A tryptophan set in a loop rich in aspartates marks this binding site on a BACON domain-containing protein from Bacteroidales.

The target sequence: MDRYLMMTLLSLLFLSCSHEENSLTRKDGDWDDDIKLSKHEIVFGSDEGSEVINSEGLWWLSGVKIPQSDIWYKGNGDIHTTGELGTYEWMTLEKPTNKSLLIKVDKNTGGERNFQIVVTCGDFFDYILVTQKGVK

The starting design, a helical minibinder of 84 residues: GRRFDPGSLEDRELMRDARRDQNAALLADMYRHDPEAARLQARHFRISSLRYYARTFAARPDPESREIYRMLTAILAEKEAALQ

Modelled complex:
């Protein structure tokens, strides 16, 4: 009696846990946006400038890449890192708080230039495309 | 052309597909420039993400994708064994 009741209860608990987990489980690669950047694209004029992007979630800098190229500058830090992140050619990145990114760009005396800032909260990546206009 | 409609299930799924493709491309870029950094970050991936990335790179014929696949499946196997 007790053995059958115990096995029945275990089966119900296993089925219930499995059913609950399945109904709450997202598809593979169907990440929630745990970062929620306020924008994904910034266009600067040719003069030096700066802009702040906010997030609702925590993140760290994975890297800075030049779009459509093999050039990748490695980021640094972890989910708790704040302060200066680094200088990447004409762009300097700072993290004033754990949910904001300060982007500073030097004056551009050449043609239009771009960076893709890649951020991550672990297994989900997001980006900001930074374009700085050139001088005609 | 039609504008993206965030209320549309079809448009939202297209955005999720593009996001998945971009995430895989960014992982591959990291691996190409610093394989050890990619491995260390992948050790923090959830099992569902490891399965997704592994399937994605398994479908690609190039040698680099094959290397990434081997890295991901090794990490996945370790994590699945630890669940026992």
């Amino acid at each position: 009696m007790d053995r059958y009741l115990m096995m029945t209860l275990l089966s119900l608990l296993f089925l219930s846990c499995s059913h609950e987990e399945n109904s709450l489980t997202r598809k593979d690669g169907d990440w929630d946006d745990d970062i929620k950047l306020s924008k994904h694209e910034i266009v600067f004029g040719s003069d030096e400038g700066s802009e702040v992007i906010n997030s609702e979630g925590l993140w760290w800098l994975s890297g800075v890449k030049i779009p459509q190229s093999d050039i990748w500058y490695k980021g640094n830090g972890d989910i708790h890192t704040t302060g200066e992140l680094g200088t990447y050619e004409w762009m300097t990145l700072e993290k004033p708080t754990n949910k904001s990114l300060l982007i500073k760009v030097d004056k551009n005396t050449g043609g239009e230039r771009n960076f893709q800032i890649v951020v991550t909260c672990g297994d989900f990546f997001d980006y900001i495309l930074v374009t700085q206009k050139g001088v005609k | 052309g039609r504008r993206f409609d965030p209320g549309s299930l079809e448009d939202r799924e297209l955005m999720r597909d593009a996001r998945r493709d971009q995430n895989a491309a960014l992982l591959a870029d990291m691996y190409r420039h610093d394989p050890e950094a990619a491995r260390l970050q992948a050790r923090h991936f959830r099992i569902s993400s490891l399965r997704y990335y592994a399937r994605t790179f398994a479908a690609r014929p190039d040698p680099e994708s094959r290397e990434i696949y081997r890295m991901l499946t090794a990490i996945l196997a370790e994590k699945e064994a630890a669940l026992q």

That tryptophan, target W31, meets binder helices 1 and 3, and helix 1 also lies across the strand bearing target F125. Every structure and outcome here is computed, not measured. Each variant is built on and compared with the reference, the best design so far.

## Variant 1: Q22E, N23M

In helix 1, Q22 rests on target Y127, while N23 touches target W31 and F125 and hydrogen-bonds to the latter's backbone. The substitutions reduce predicted affinity, and no reliable pose emerges. Losing either amide may be responsible.

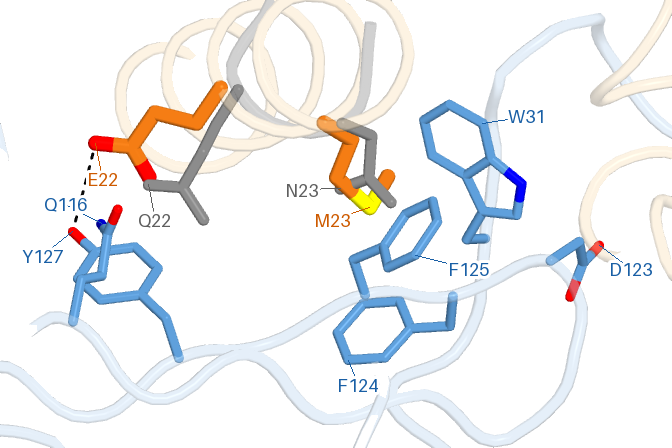
N23M and Q22E near target W31, F125 and Y127, with old side chains gray, new ones orange and target residues blue. In every panel, a dashed line is a polar contact in that particular model; a bond that most other predictions lack is treated as absent in the text.

## Variant 2: F45D, Y52F

Binder loop residue F45 covers target G122 and D123; Y52, in helix 3, lies against target D28, G29 and W31. This pair greatly worsens modelled binding and leaves the pose uncertain. Repulsion between the new aspartate and target D123 is plausible, but the missing tyrosine hydroxyl could also matter.

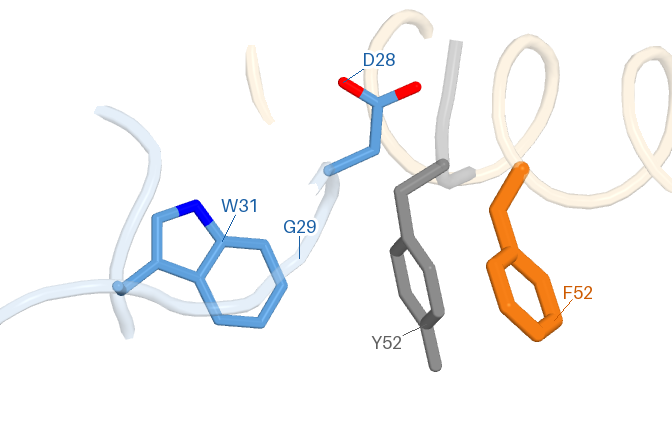
Y52F, overlaid on the reference pose, near target D28, G29 and W31.

## Variant 3: R51E, M71E

R51 in helix 3 only grazes target D28, and M71 in helix 4 has no lasting contact. If the binder takes on both glutamates, its predicted engagement is greatly enhanced, and this becomes the reference.

Binder L26 and L27 gain packing against target D126 and F125, respectively. Yet E71 stays off the interface and E51 sits near the like charge of target D28, so their own contacts do not explain the gain.

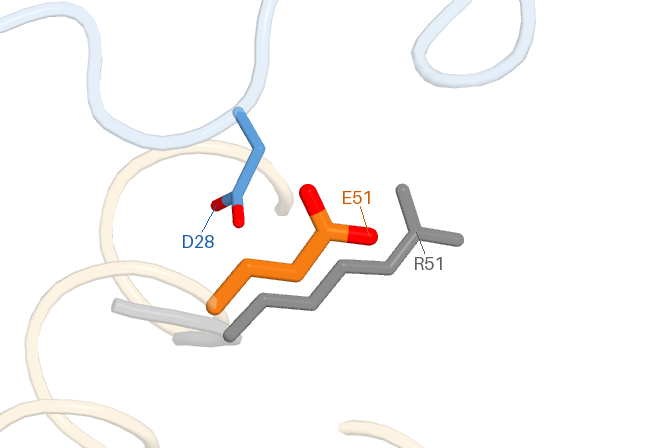
R51E beside target D28, with the old binder overlaid on the new pose.

## Variant 4: Y69H

Y69 in helix 4 makes no stable target contact. Y69H appears inconsequential for predicted binding and is not kept. The histidine finds no partner either, which probably explains the tolerance.

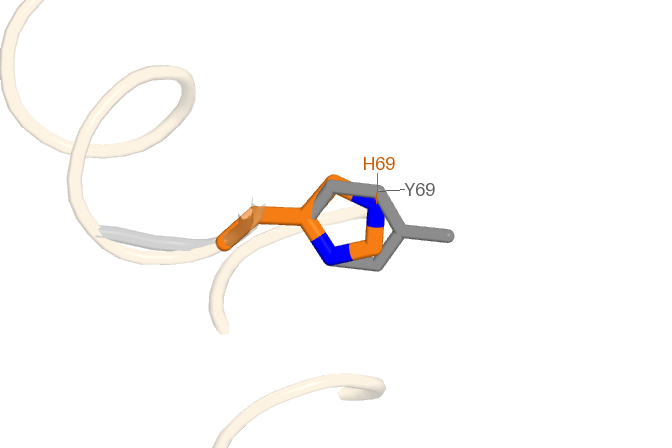
Y69H, with the old binder overlaid on the new pose and no target residue nearby.

## Variant 5: R19F, H33R, I47L

In helix 1, R19 touches target F124 and hydrogen-bonds to the target W31 backbone, while H33 meets target D70 and W72. I47 in helix 3 brushes target S23. The substitutions sharply reduce computed affinity.

The binder docks differently, with F19 on target V118 and F125, and neither R33 nor L47 engaged. The rearrangement may explain the loss, but no single substitution can be blamed.

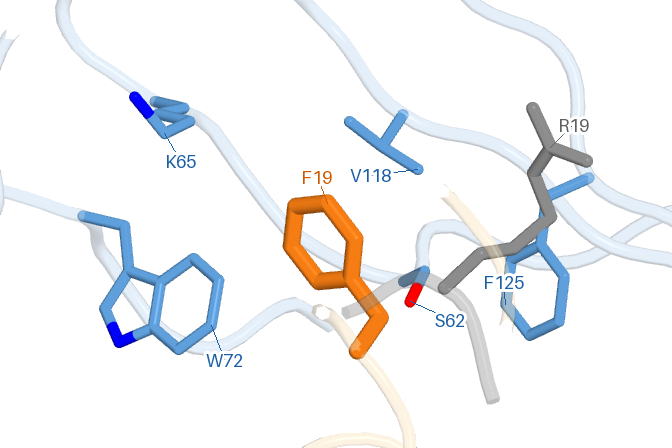
R19F near target V118 and F125, with the old binder overlaid on the new pose.

## Variant 6: N23D, Y52R

Binder N23 touches target F124 and F125, bonding to the latter's backbone, and Y52 covers target G29 and W31. This pair is predicted to worsen binding greatly.

In a shifted pose, D23 hydrogen-bonds to target Y127 and R52 has no steady partner. An aspartate side chain cannot donate a hydrogen bond and arginine lacks a ring, so either change could be costly.

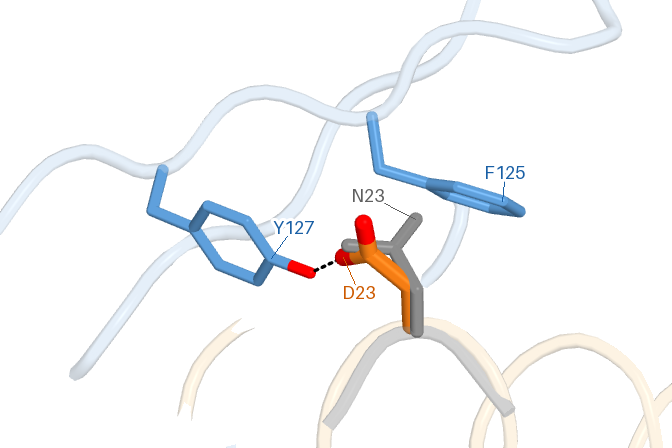
N23D near target F125 and Y127, with the old binder overlaid on the new pose.

## Variant 7: R19K

Binder R19 reaches target F124 and the W31 backbone. If the binder takes on R19K, its engagement is expected to be preserved. The lysine forms a salt bridge with target D126, perhaps offsetting the lost contacts. The reference stands.

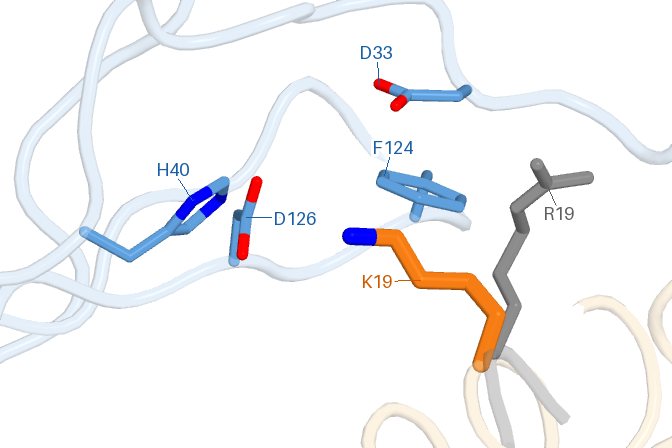
R19K near target D33, F124 and D126, with the old binder overlaid on the new pose.

## Variant 8: L9E, L14R, R19F

Of these helix 1 residues, only R19 engages the target, at W31 and F124. The trio appears inconsequential for computed binding and is set aside. F19 lies against target D33 and F124, so ring packing may compensate for the lost hydrogen bond.

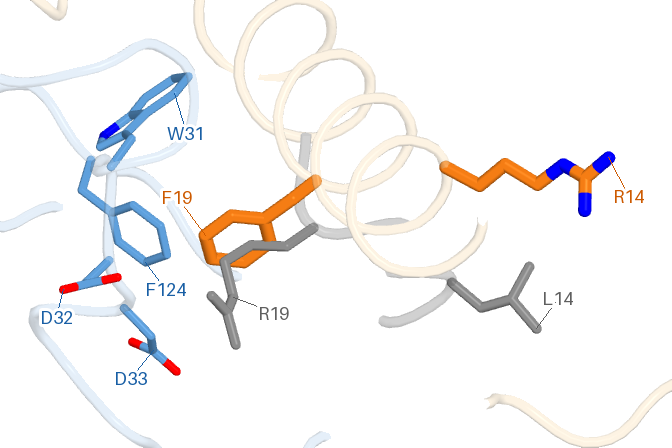
R19F and L14R, with target W31, D32, D33 and F124.

## Variant 9: L9E, E64R

Neither L9 in helix 1 nor E64 in helix 4 holds a target contact. The substitutions are neutral with respect to predicted affinity and are not retained. Although the pose shifts, both positions stay off the interface, where charge changes presumably matter little.

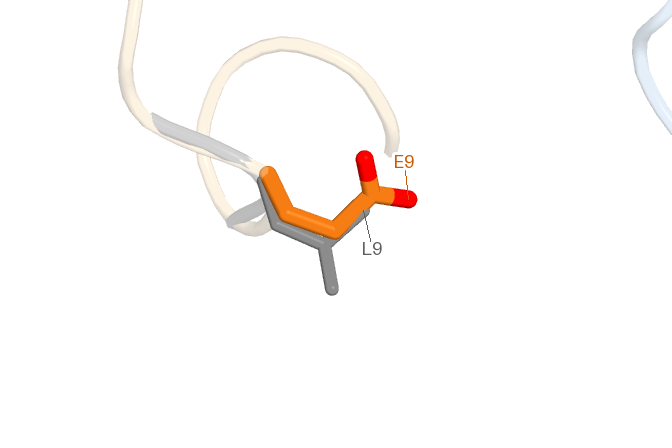
L9E, with the old binder overlaid on the new pose and no target residue nearby.

## Variant 10: L14R, A28G

L14 and A28 in helix 1 also lack steady partners. Replacing them tends to leave modelled binding alone, and the reference stands. Neither new residue engages. Binder R16 gains a salt bridge to target D30 as binder R32 loses one to target D70, possibly an even trade.

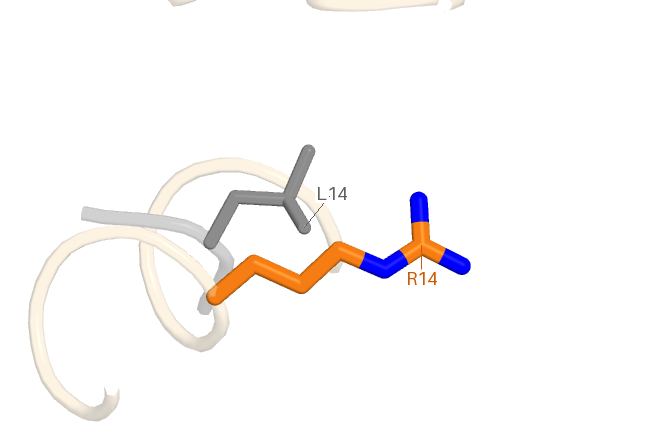
L14R, with the old binder overlaid on the new pose and no target residue in range.

## Variant 11: L26I, H33V, R46H

Binder L26 touches target V118, F125 and D126, and H33 meets target D70 and W72. R46, in a binder loop, forms salt bridges with target D34 and D123. With all three substitutions, predicted engagement is impaired.

I26 loses target D126 and V33 loses target D70. H46 still hydrogen-bonds to target D123 but makes neither salt bridge. Any of these losses could contribute.

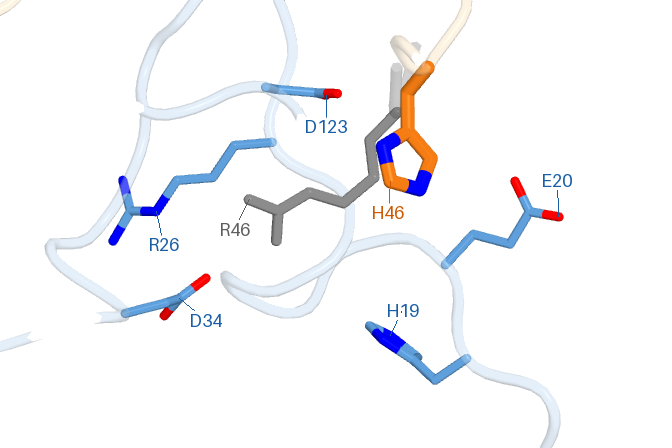
R46H near target E20, R26, D34 and D123.

## Variant 12: R19F, A24V, R66Q

Binder R19 contacts target W31 and F124, whereas A24 in helix 1 and R66 in helix 4 have no stable partners. The combination appears beneficial to predicted binding and becomes the reference.

F19 now nestles against target W31, D32, D33 and F124, and binder R16 pairs with target D30. V24 and Q66 remain unengaged. The ring's broad packing is a tempting explanation, but R19F also occurs in a neutral variant and a much poorer one, so credit belongs to the set.

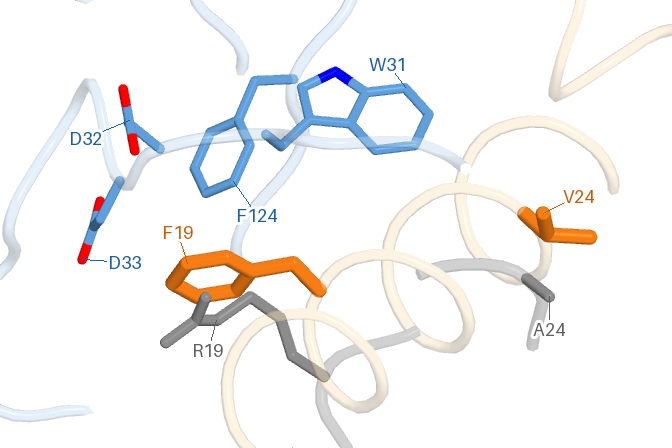
R19F and A24V, with target W31, D32, D33 and F124.

## Variant 13: F19R, Q22E, N23K

Binder F19 lies along the target's W31 loop. Q22 hydrogen-bonds to target D126, and both Q22 and N23 bond to the target F125 backbone. The substitutions strongly reduce predicted affinity.

The pose shifts, R19 disengages, and E22 holds only target Y127, although K23 keeps the backbone bond. Lost ring packing and a new acid near target D126 are possible causes.

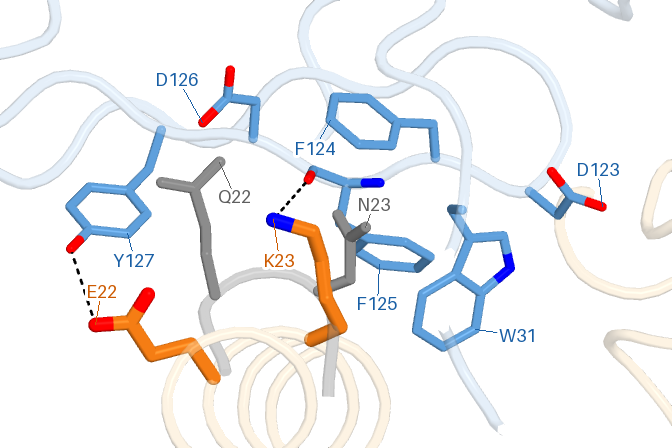
N23K and Q22E near target W31, F125, D126 and Y127.

## Variant 14: R43E

R43 in helix 2 has no persistent target contact. Consider R43E, which tends to leave computed binding alone. The glutamate is likewise unengaged, probably making the charge reversal harmless. It is not carried forward.

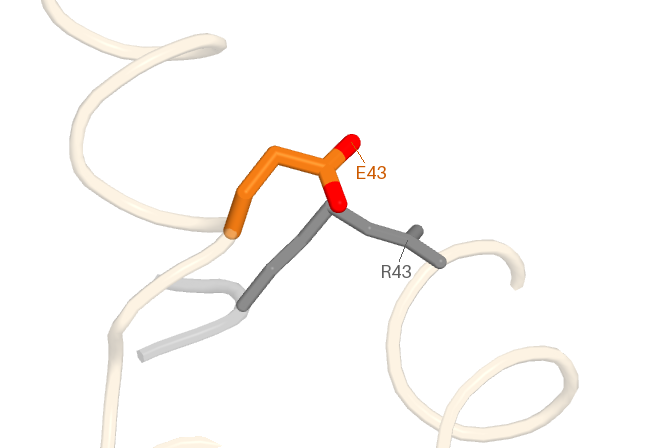
R43E, with no target residue close enough to show.

## Variant 15: R46D

Binder R46 contacts target S18 and holds target D123 through a salt bridge and a hydrogen bond from its own backbone. If the binder takes on R46D, its predicted engagement is severely impaired. No dependable pose remains, plausibly because attraction to target D123 becomes repulsion.

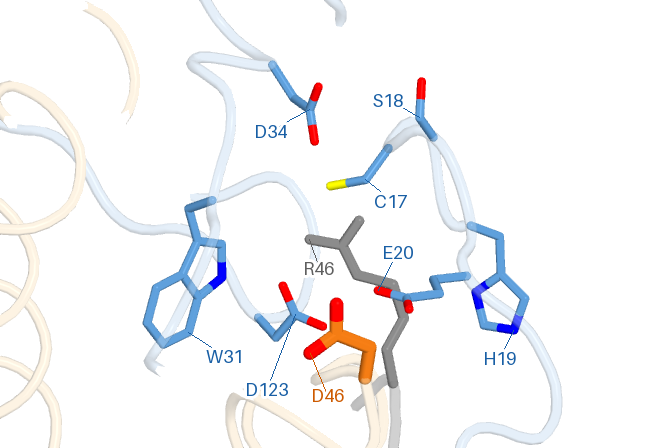
R46D, overlaid on the reference pose, near target S18, D34 and D123.

## Variant 16: L14R

Binder L14 sits outside the interface. On its own, L14R appears inconsequential for modelled binding and is not kept. The arginine gains no contact, consistent with the neutral combinations that contain it.

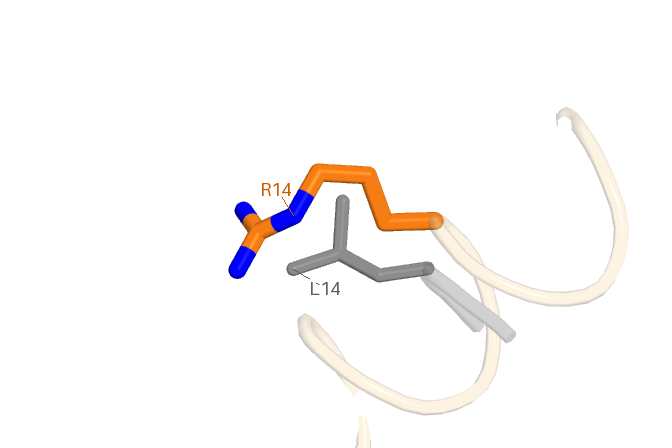
L14R, with no target residue nearby.

## Variant 17: E51R

E51 in helix 3 has no steady partner in the current reference. The E51R substitution enhances predicted affinity, and this becomes the reference.

The restored arginine lies against target D28 and forms a salt bridge with it, while binder S48 gains packing against target R26. Charge complementarity probably helps. This suggests that M71E drives the gain in variant 3, though it is never tested alone.

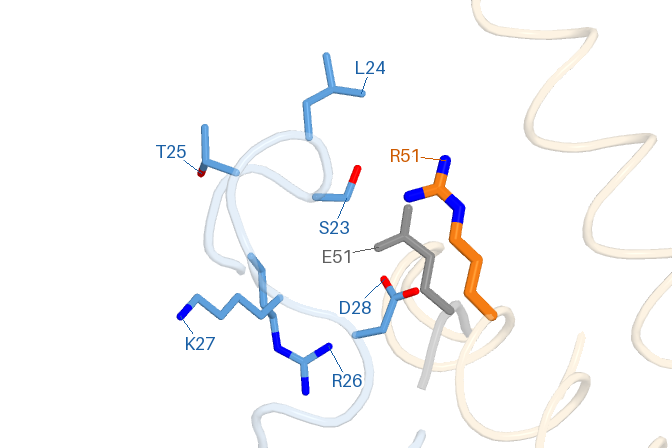
E51R near target R26, K27 and D28.

## Variant 18: Y53K

Y53 in helix 3 presses against target W31 and hydrogen-bonds to the target D123 backbone. Consider Y53K, which greatly worsens predicted binding. Lysine keeps the hydrogen bond, but both K53 and binder F19 lose contact with target W31. Aromatic packing therefore seems to be the tyrosine's main contribution.

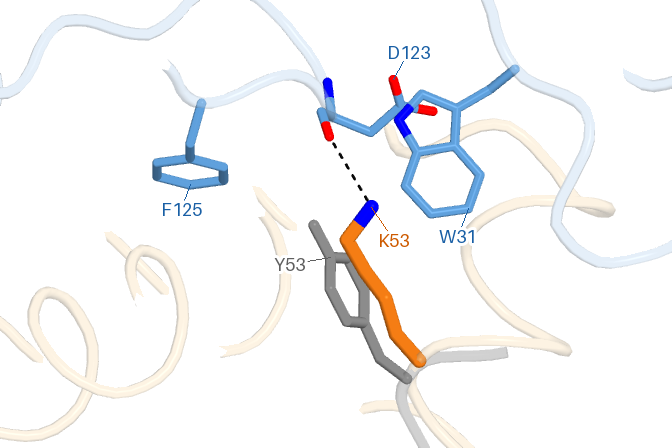
Y53K near target W31, D123 and F125.

## What the target wants

The best design is variant 17, which carries R19F, A24V, R66Q and M71E and is predicted to bind far better than the start.

Its sequence: GRRFDPGSLEDRELMRDAFRDQNVALLADMYRHDPEAARLQARHFRISSLRYYARTFAARPDPESQEIYRELTAILAEKEAALQ

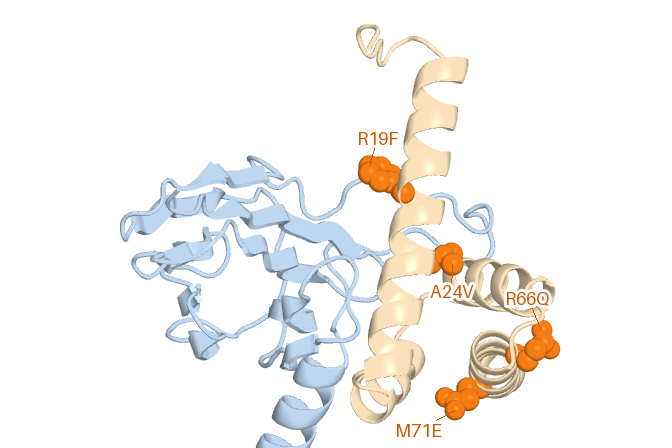
The final complex, with the target pale blue, the binder pale orange and side chains that differ from the start as orange spheres.

The predictions most clearly favor an aromatic ring at binder position 53 against target W31, and arginines at binder positions 46 and 51 facing target D123 and D28. Single substitutions support each.

Combined substitutions suggest, less firmly, keeping the binder's amides Q22 and N23 along the target F125 backbone, L26 over target V118 and F125, and the rings of H33, F45 and Y52. Binder position 19 accepts arginine, lysine or, depending on context, phenylalanine. Glutamate at binder position 71 accompanies a large gain that its contacts do not explain.

The predictions disfavor an acid at binder position 46, lysine in place of Y53, and combinations that replace N23. Changes tried at binder positions 9, 14, 28, 43, 64 and 69 make little computed difference.